Mutating an antibody against a Sphingomonas diacylglycerol kinase family protein

The target, from a diacylglycerol kinase family protein of Sphingomonas sp.: MDTLPRSAALVVNTKSRRGQDAFRDACRLLREAGVELISAHPVPKPDQLVKTVCEVVRDGAPMVIIGGGDGSLSSSVDHLVGTDAVFAVLPLGT

The starting antibody Fv: VH: QVQLVQSGAEMKKPGASVKVSCKASGYTSTNDYMHWVRQAPGQGLEWMGWINLGSGNTNYAQKFQDWVTMTRDTSINTAYMELRLRSDDTAVYYCARSRVAYPENLVLDWGQGTLVTVSS VL: DIQMTQSPSFLSASVGDRVTITCRASQGIDFYVAWYQQKPGKAPKLLIYAADVWKRGVPSRFGGSGSGTEFTLTISSLQPEDFATYYCQQTESDKATFGPGTKVEIK

In silico complex, binder last:
């Protein structure tokens, strides 16, 4: 593919205040960059994070943007190998 | 794109039951909750509960336990709310969709509402 | 259950005014609040969620803020189409608890 998808689902671990801030910042930055958010999921529990990623992929999101720690990212990516979805990561932080 | 189309207005007497339907179109998912929210004339929004469209599990607001029943028929993509009526149950009843993904109660789409009038 | 309150219950304002509506939760809900607009005879519409994230297509004059137990919806320059009732909703639990609403009328 020559270009990235222009729409995405956003899934962020928001257990901490840093994660909550990162979620809101990501929504703002993606909107400013012209990315359509199909859905946005501020998820406070780690086990809901992986489930939510699986659900948005199953629903056909062309790109999934995932915010979380290394463990959350590894668990999410392992379940999604072999899908057509493009994945991007958002480190936790400001 | 998602549309929730509800059944038409009903006139009922106290002690009768009403069953309001809500058919989803333009989107089919067993990963949704269907909420029911009512609004008495001139009043605010009152959440009645939800049904998980996939599992059939329900979660009723305490006020409505024992006299509301929520069901669904996945083959026709339709949810139902049945209520045993009292004289103060005149209201517009809305179905409202959320995802079975956090936040689970963020309402994304609303039906047009169904007026249920209870008169003696 | 989490209880939500709103103030004021109603307000009158002129086109062009800044309007602020406050919502308070009975316990901390971090940023898990949504705001809905309802015009007479219509179903509500989602405006803002996660306290300050607006749904795509919502005019930029709408803004949200707050965390913990106190949240605000602001309309920076009121327009004729903004006369409506506004509801907050907690989105922290799986029960959808709405505030009592704030009716905004033209002065």

At the outset, light-chain loops lay against the target's helical residues Q20, F23 and R24. The heavy chain reached helical T52 and E55, and both chains met the target's strand and loop from A40 to P44. Numbering runs sequentially along each chain shown, without an antibody scheme. All structures and binding effects here were computed rather than measured.

Design 1. Heavy-chain A101P replaced a CDR-H3 alanine that rested on the target's T52. Per the model, it probably did not alter affinity. The proline touched target Q48 instead, and elsewhere a salt bridge to K45 appeared while hydrogen bonds to E55 and H41 were lost. A compact ring seemed tolerable here, but the starting design remained the running best.

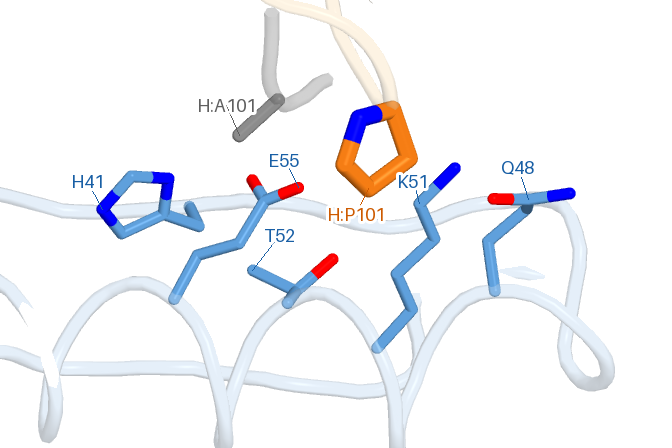
Heavy-chain A101P near target Q48 and T52, with the old side chain gray, the new one orange and target residues blue. In every panel, a dashed line is a polar contact in that particular model; only those that persist from model to model count as bonds in the text.

Design 2. Heavy-chain Y102W was paired with light-chain Y32K. The first tyrosine had touched target V43 and P44 and made a backbone hydrogen bond to H41; the second had touched P42 and hydrogen-bonded to T14. Predicted binding was sharply reduced, and both mutations were dropped. No reliable pose emerged. The larger ring may have crowded the site, or lysine may have been a poor substitute for an aromatic surface, but their effects could not be separated.

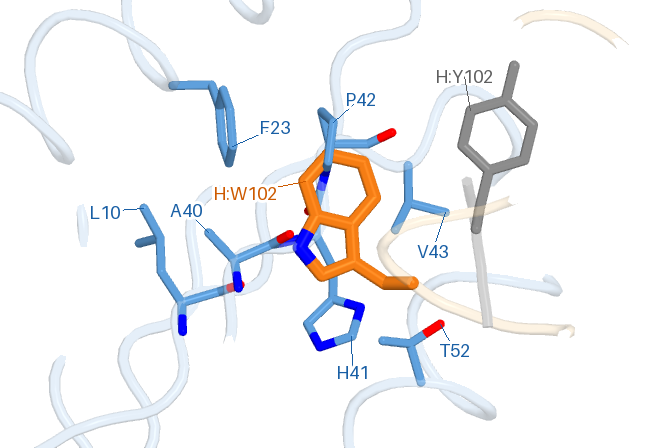
Heavy-chain Y102W, laid onto the earlier pose, near target H41, P42 and V43.

Design 3. Light-chain V53Q put an amide where valine had touched the target's C27. In the calculations it appeared neutral, and it was not kept. Glutamine held that contact and added a hydrogen bond to target R31, a gain perhaps offset by contacts lost elsewhere with E55 and F23.

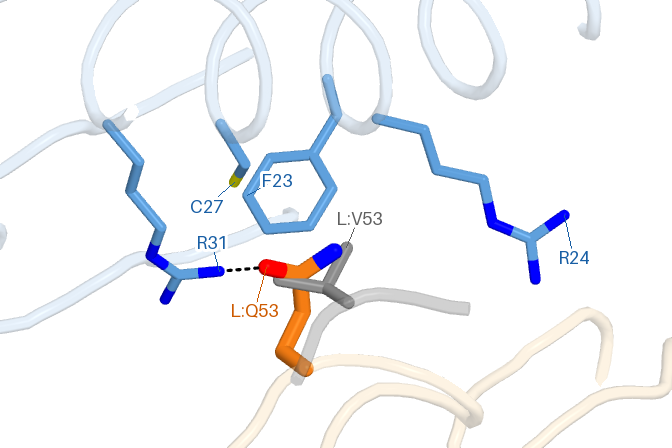
Light-chain V53Q beside target C27 and R31.

Design 4. Light-chain F31D swapped in an acid for a CDR-L1 ring nestled among target Q20, F23, R24 and P42. The predicted consequence for complex formation was a large loss, so phenylalanine stayed. The antibody could not be placed with confidence. Despite the nearby arginine, this patch probably needed a nonpolar surface, which a short, charged side chain cannot supply.

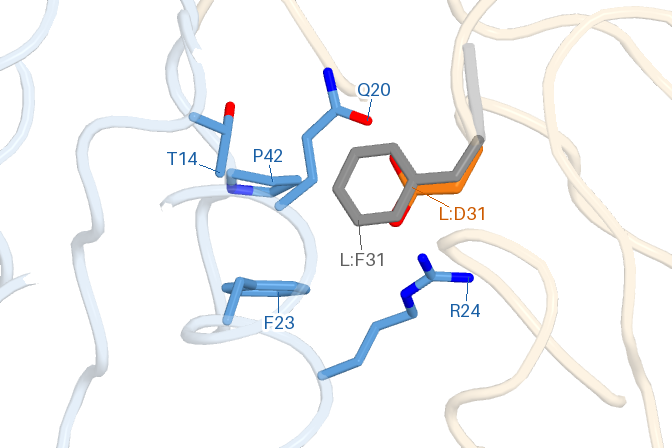
Light-chain F31D, laid onto the earlier pose, among target Q20, F23, R24 and P42.

Design 5. Light-chain D52W replaced an aspartate that formed a salt bridge with the target's R24. Engagement was predicted to be roughly preserved, and the running best stood. Tryptophan lay against target F23 and R24, the pose shifted, and light-chain D30 lost its hold on target Q20. New packing may have just compensated for the lost polar contacts.

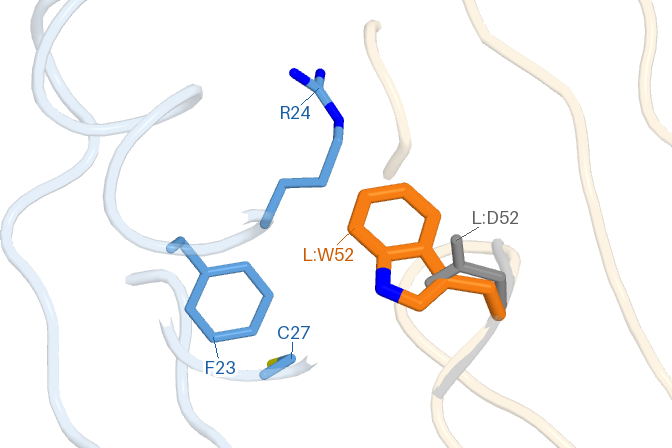
Light-chain D52W near target F23 and R24, with the old binder laid onto the new pose.

Design 6. Light-chain D52E lengthened that same partner of target R24 by one carbon. The computed binding call was a gain, making this the running best. Glutamate kept the salt bridge and also packed against the arginine. Elsewhere, heavy-chain E104 paired with target K45 and light-chain V53 met target F23. The extra reach probably let the charges pair with a better surrounding fit.

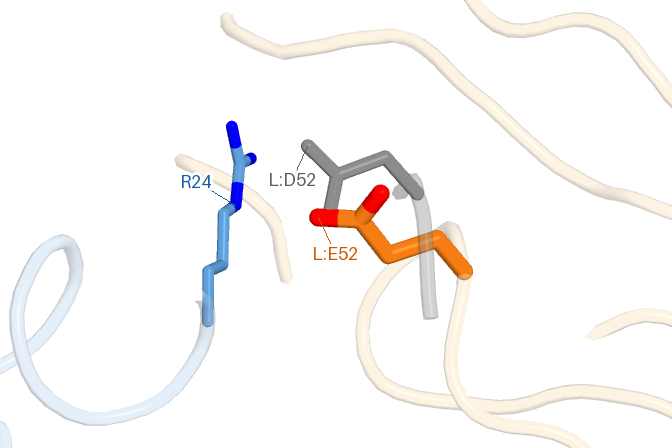
Light-chain D52E beside target R24.

Design 7. Heavy-chain R99N came with light-chain F31L. The arginine had formed salt bridges with target E55 and D59, while the phenylalanine had touched Q20, F23, R24 and P42. Per the model, the pair probably boosted affinity, and both were carried forward. Leucine covered the same patch, and asparagine touched and hydrogen-bonded to E55. Heavy-chain S29 and A101 also gained contacts with target E55, and heavy-chain Y27 reached target R58. Removing the long arginine may have let the heavy-chain loops settle closer, though this design alone could not assign credit.

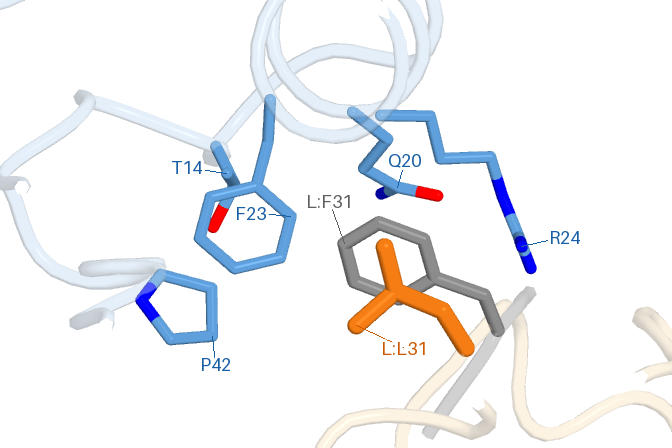
Light-chain F31L among target Q20, F23, R24 and P42.

Design 8. Heavy-chain A101N changed an alanine that now touched target T52 and E55 and made a backbone hydrogen bond to H41. Predicted binding was reduced, so alanine stayed. Asparagine added hydrogen bonds to T52 and E55, but heavy-chain S29 and N99 lost theirs to E55, and heavy-chain Y27 left target R58. The larger side chain seemed to make its bonds at its neighbours' expense.

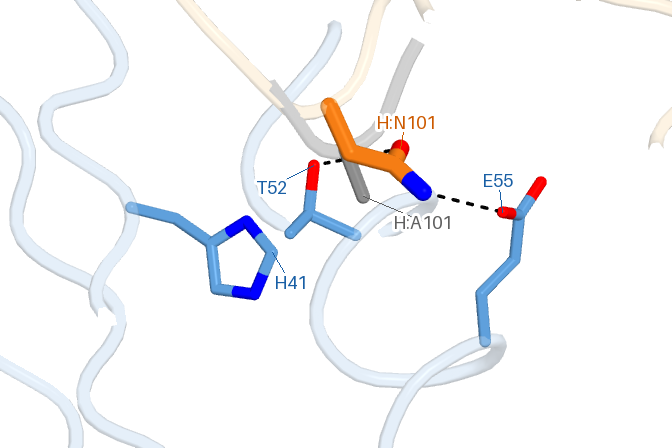
Heavy-chain A101N near target H41, T52 and E55.

Design 9. Light-chain R56N shortened a residue that formed a salt bridge with target E36 and leaned on I38. The mutation appeared neutral in the predictions and was not adopted. Asparagine scarcely reached either partner, suggesting that these contacts contributed little, as is common for salt bridges exposed to water.

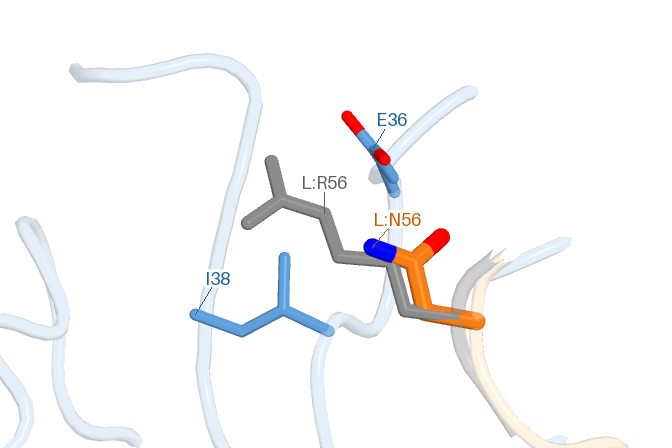
Light-chain R56N near target E36 and I38.

Design 10. Light-chain L31F restored the original ring where leucine had touched target Q20, F23, R24 and P42. It made essentially no difference to modelled complex formation, and leucine remained. Phenylalanine met the same residues, so either hydrophobic side chain seemed to serve. This reversal pointed to heavy-chain R99N as the source of the gain in design 7.

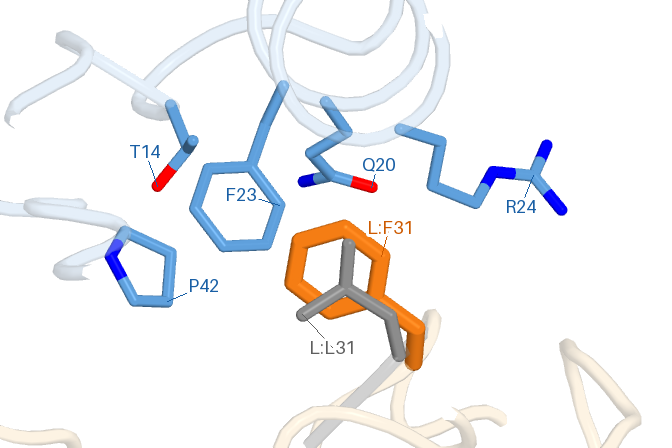
Light-chain L31F among target Q20, F23, R24 and P42.

Design 11. Heavy-chain A101M placed a long, nonpolar side chain where alanine met target H41, T52 and E55. Engagement was predicted to be severely impaired, and the mutation was discarded. Methionine kept the backbone bond and touched target H41, E55 and V56, but heavy-chain Y27, S29 and N99 lost the same contacts as in design 8. Similar disruption from polar and nonpolar replacements suggested a shortage of room.

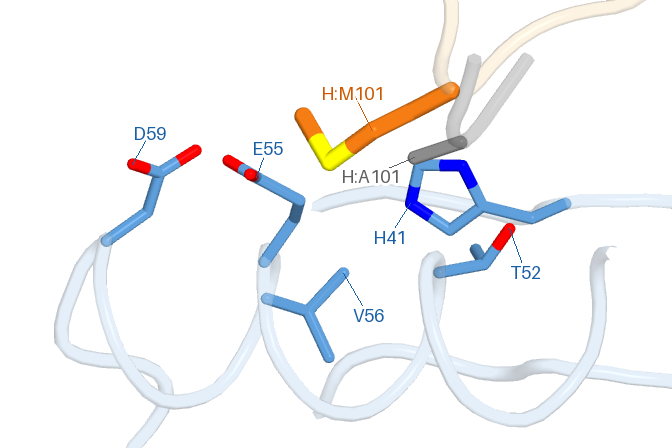
Heavy-chain A101M near target H41, E55 and V56.

Design 12. Heavy-chain T28I altered a CDR-H1 threonine that had no consistent contact with the target. The model's binding call was a gain, and this became the running best. Isoleucine made no lasting contact either. Heavy-chain Y102 picked up target S39, while heavy-chain N99 stopped packing against target E55. These contacts did not explain the result, although an effect on loop shape was possible.

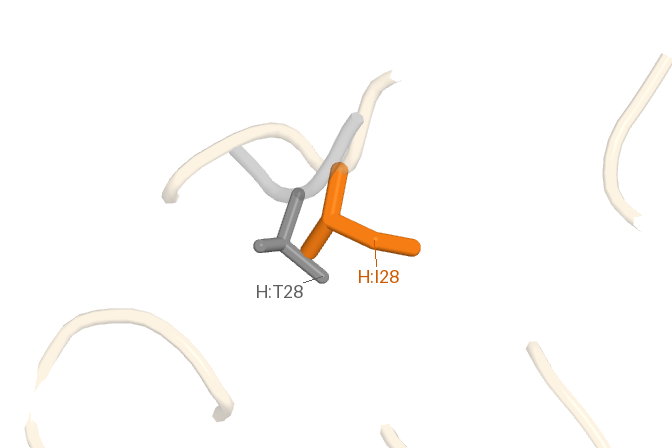
Heavy-chain T28I, with no target residue close enough to be drawn.

Design 13. Heavy-chain A101D introduced a negative charge where alanine touched target T52 and made its backbone bond to H41. Per the model, it probably lowered affinity greatly, and alanine was retained. There was no trustworthy pose to inspect, but aspartate plausibly combined crowding with repulsion from the target's nearby E55.

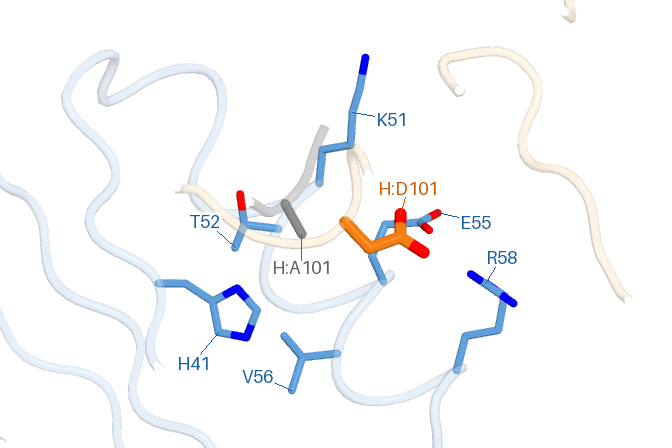
Heavy-chain A101D, laid onto the earlier pose, near target H41, T52 and E55.

Design 14. Heavy-chain V100Y was combined with light-chain Y49K. The valine had rested against target K51, and the framework tyrosine had hydrogen-bonded to the backbone of target A40. Predicted binding fell steeply, and neither mutation was kept. The model found no convincing arrangement for the complex. Added bulk in CDR-H3, the exchange of a bonded tyrosine for a charge, or both could have been responsible.

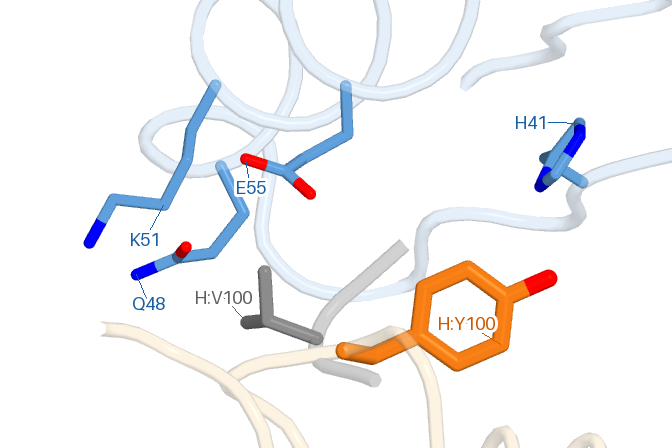
Heavy-chain V100Y, laid onto the earlier pose, near target Q48, K51 and E55.

Design 15. Heavy-chain S29A removed the hydroxyl from a serine that hydrogen-bonded to the target's E55. In the calculations it appeared to compromise binding, so serine stayed. Alanine made no persistent contact, and heavy-chain Y102 lost touch with target S39. So small a change suggested that the hydrogen bond itself was useful.

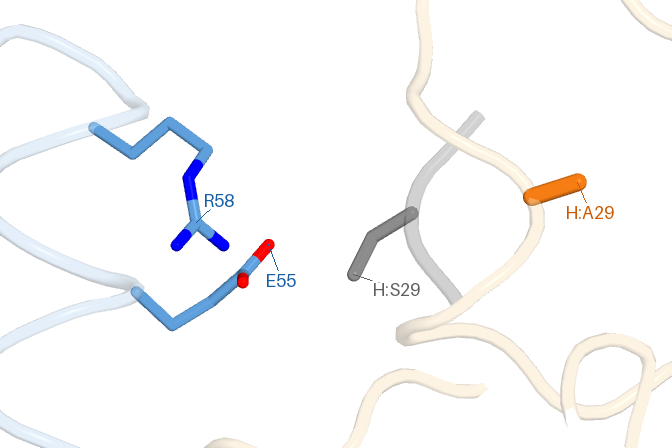
Heavy-chain S29A near target E55 and R58.

The overall best was design 12, predicted to bind far better than the start, with a confidently modelled interface. It carried heavy-chain T28I and R99N and light-chain F31L and D52E.

Its sequence: VH: QVQLVQSGAEMKKPGASVKVSCKASGYISTNDYMHWVRQAPGQGLEWMGWINLGSGNTNYAQKFQDWVTMTRDTSINTAYMELRLRSDDTAVYYCARSNVAYPENLVLDWGQGTLVTVSS VL: DIQMTQSPSFLSASVGDRVTITCRASQGIDLYVAWYQQKPGKAPKLLIYAAEVWKRGVPSRFGGSGSGTEFTLTISSLQPEDFATYYCQQTESDKATFGPGTKVEIK

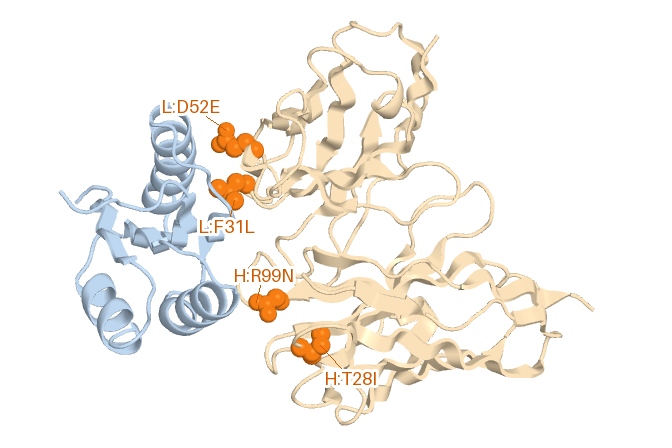
The final complex, with the target pale blue, the binder pale orange and side chains that differ from the start as orange spheres.

On the light chain, the predictions favored a hydrophobic residue at 31, leucine or phenylalanine but not aspartate, against the target's F23 and P42. They also favored glutamate at light-chain 52, which ended up forming salt bridges with target R24 and R28. Light-chain 53 and 56 tolerated the amides tried.

On the heavy chain, they favored short hydrogen-bond donors around the target's E55, namely serine at 29 and asparagine at 99, with isoleucine at 28 apparently helping indirectly. Heavy-chain 101, beside target H41 and T52, fared best when compact and uncharged, so longer or acidic side chains were the ones to avoid. Heavy-chain V100 and Y102 and light-chain Y32 and Y49 looked safest left alone, although they were only changed in pairs. Above all, the predictions did not reward new contacts that displaced the hydrogen bonds already surrounding target E55.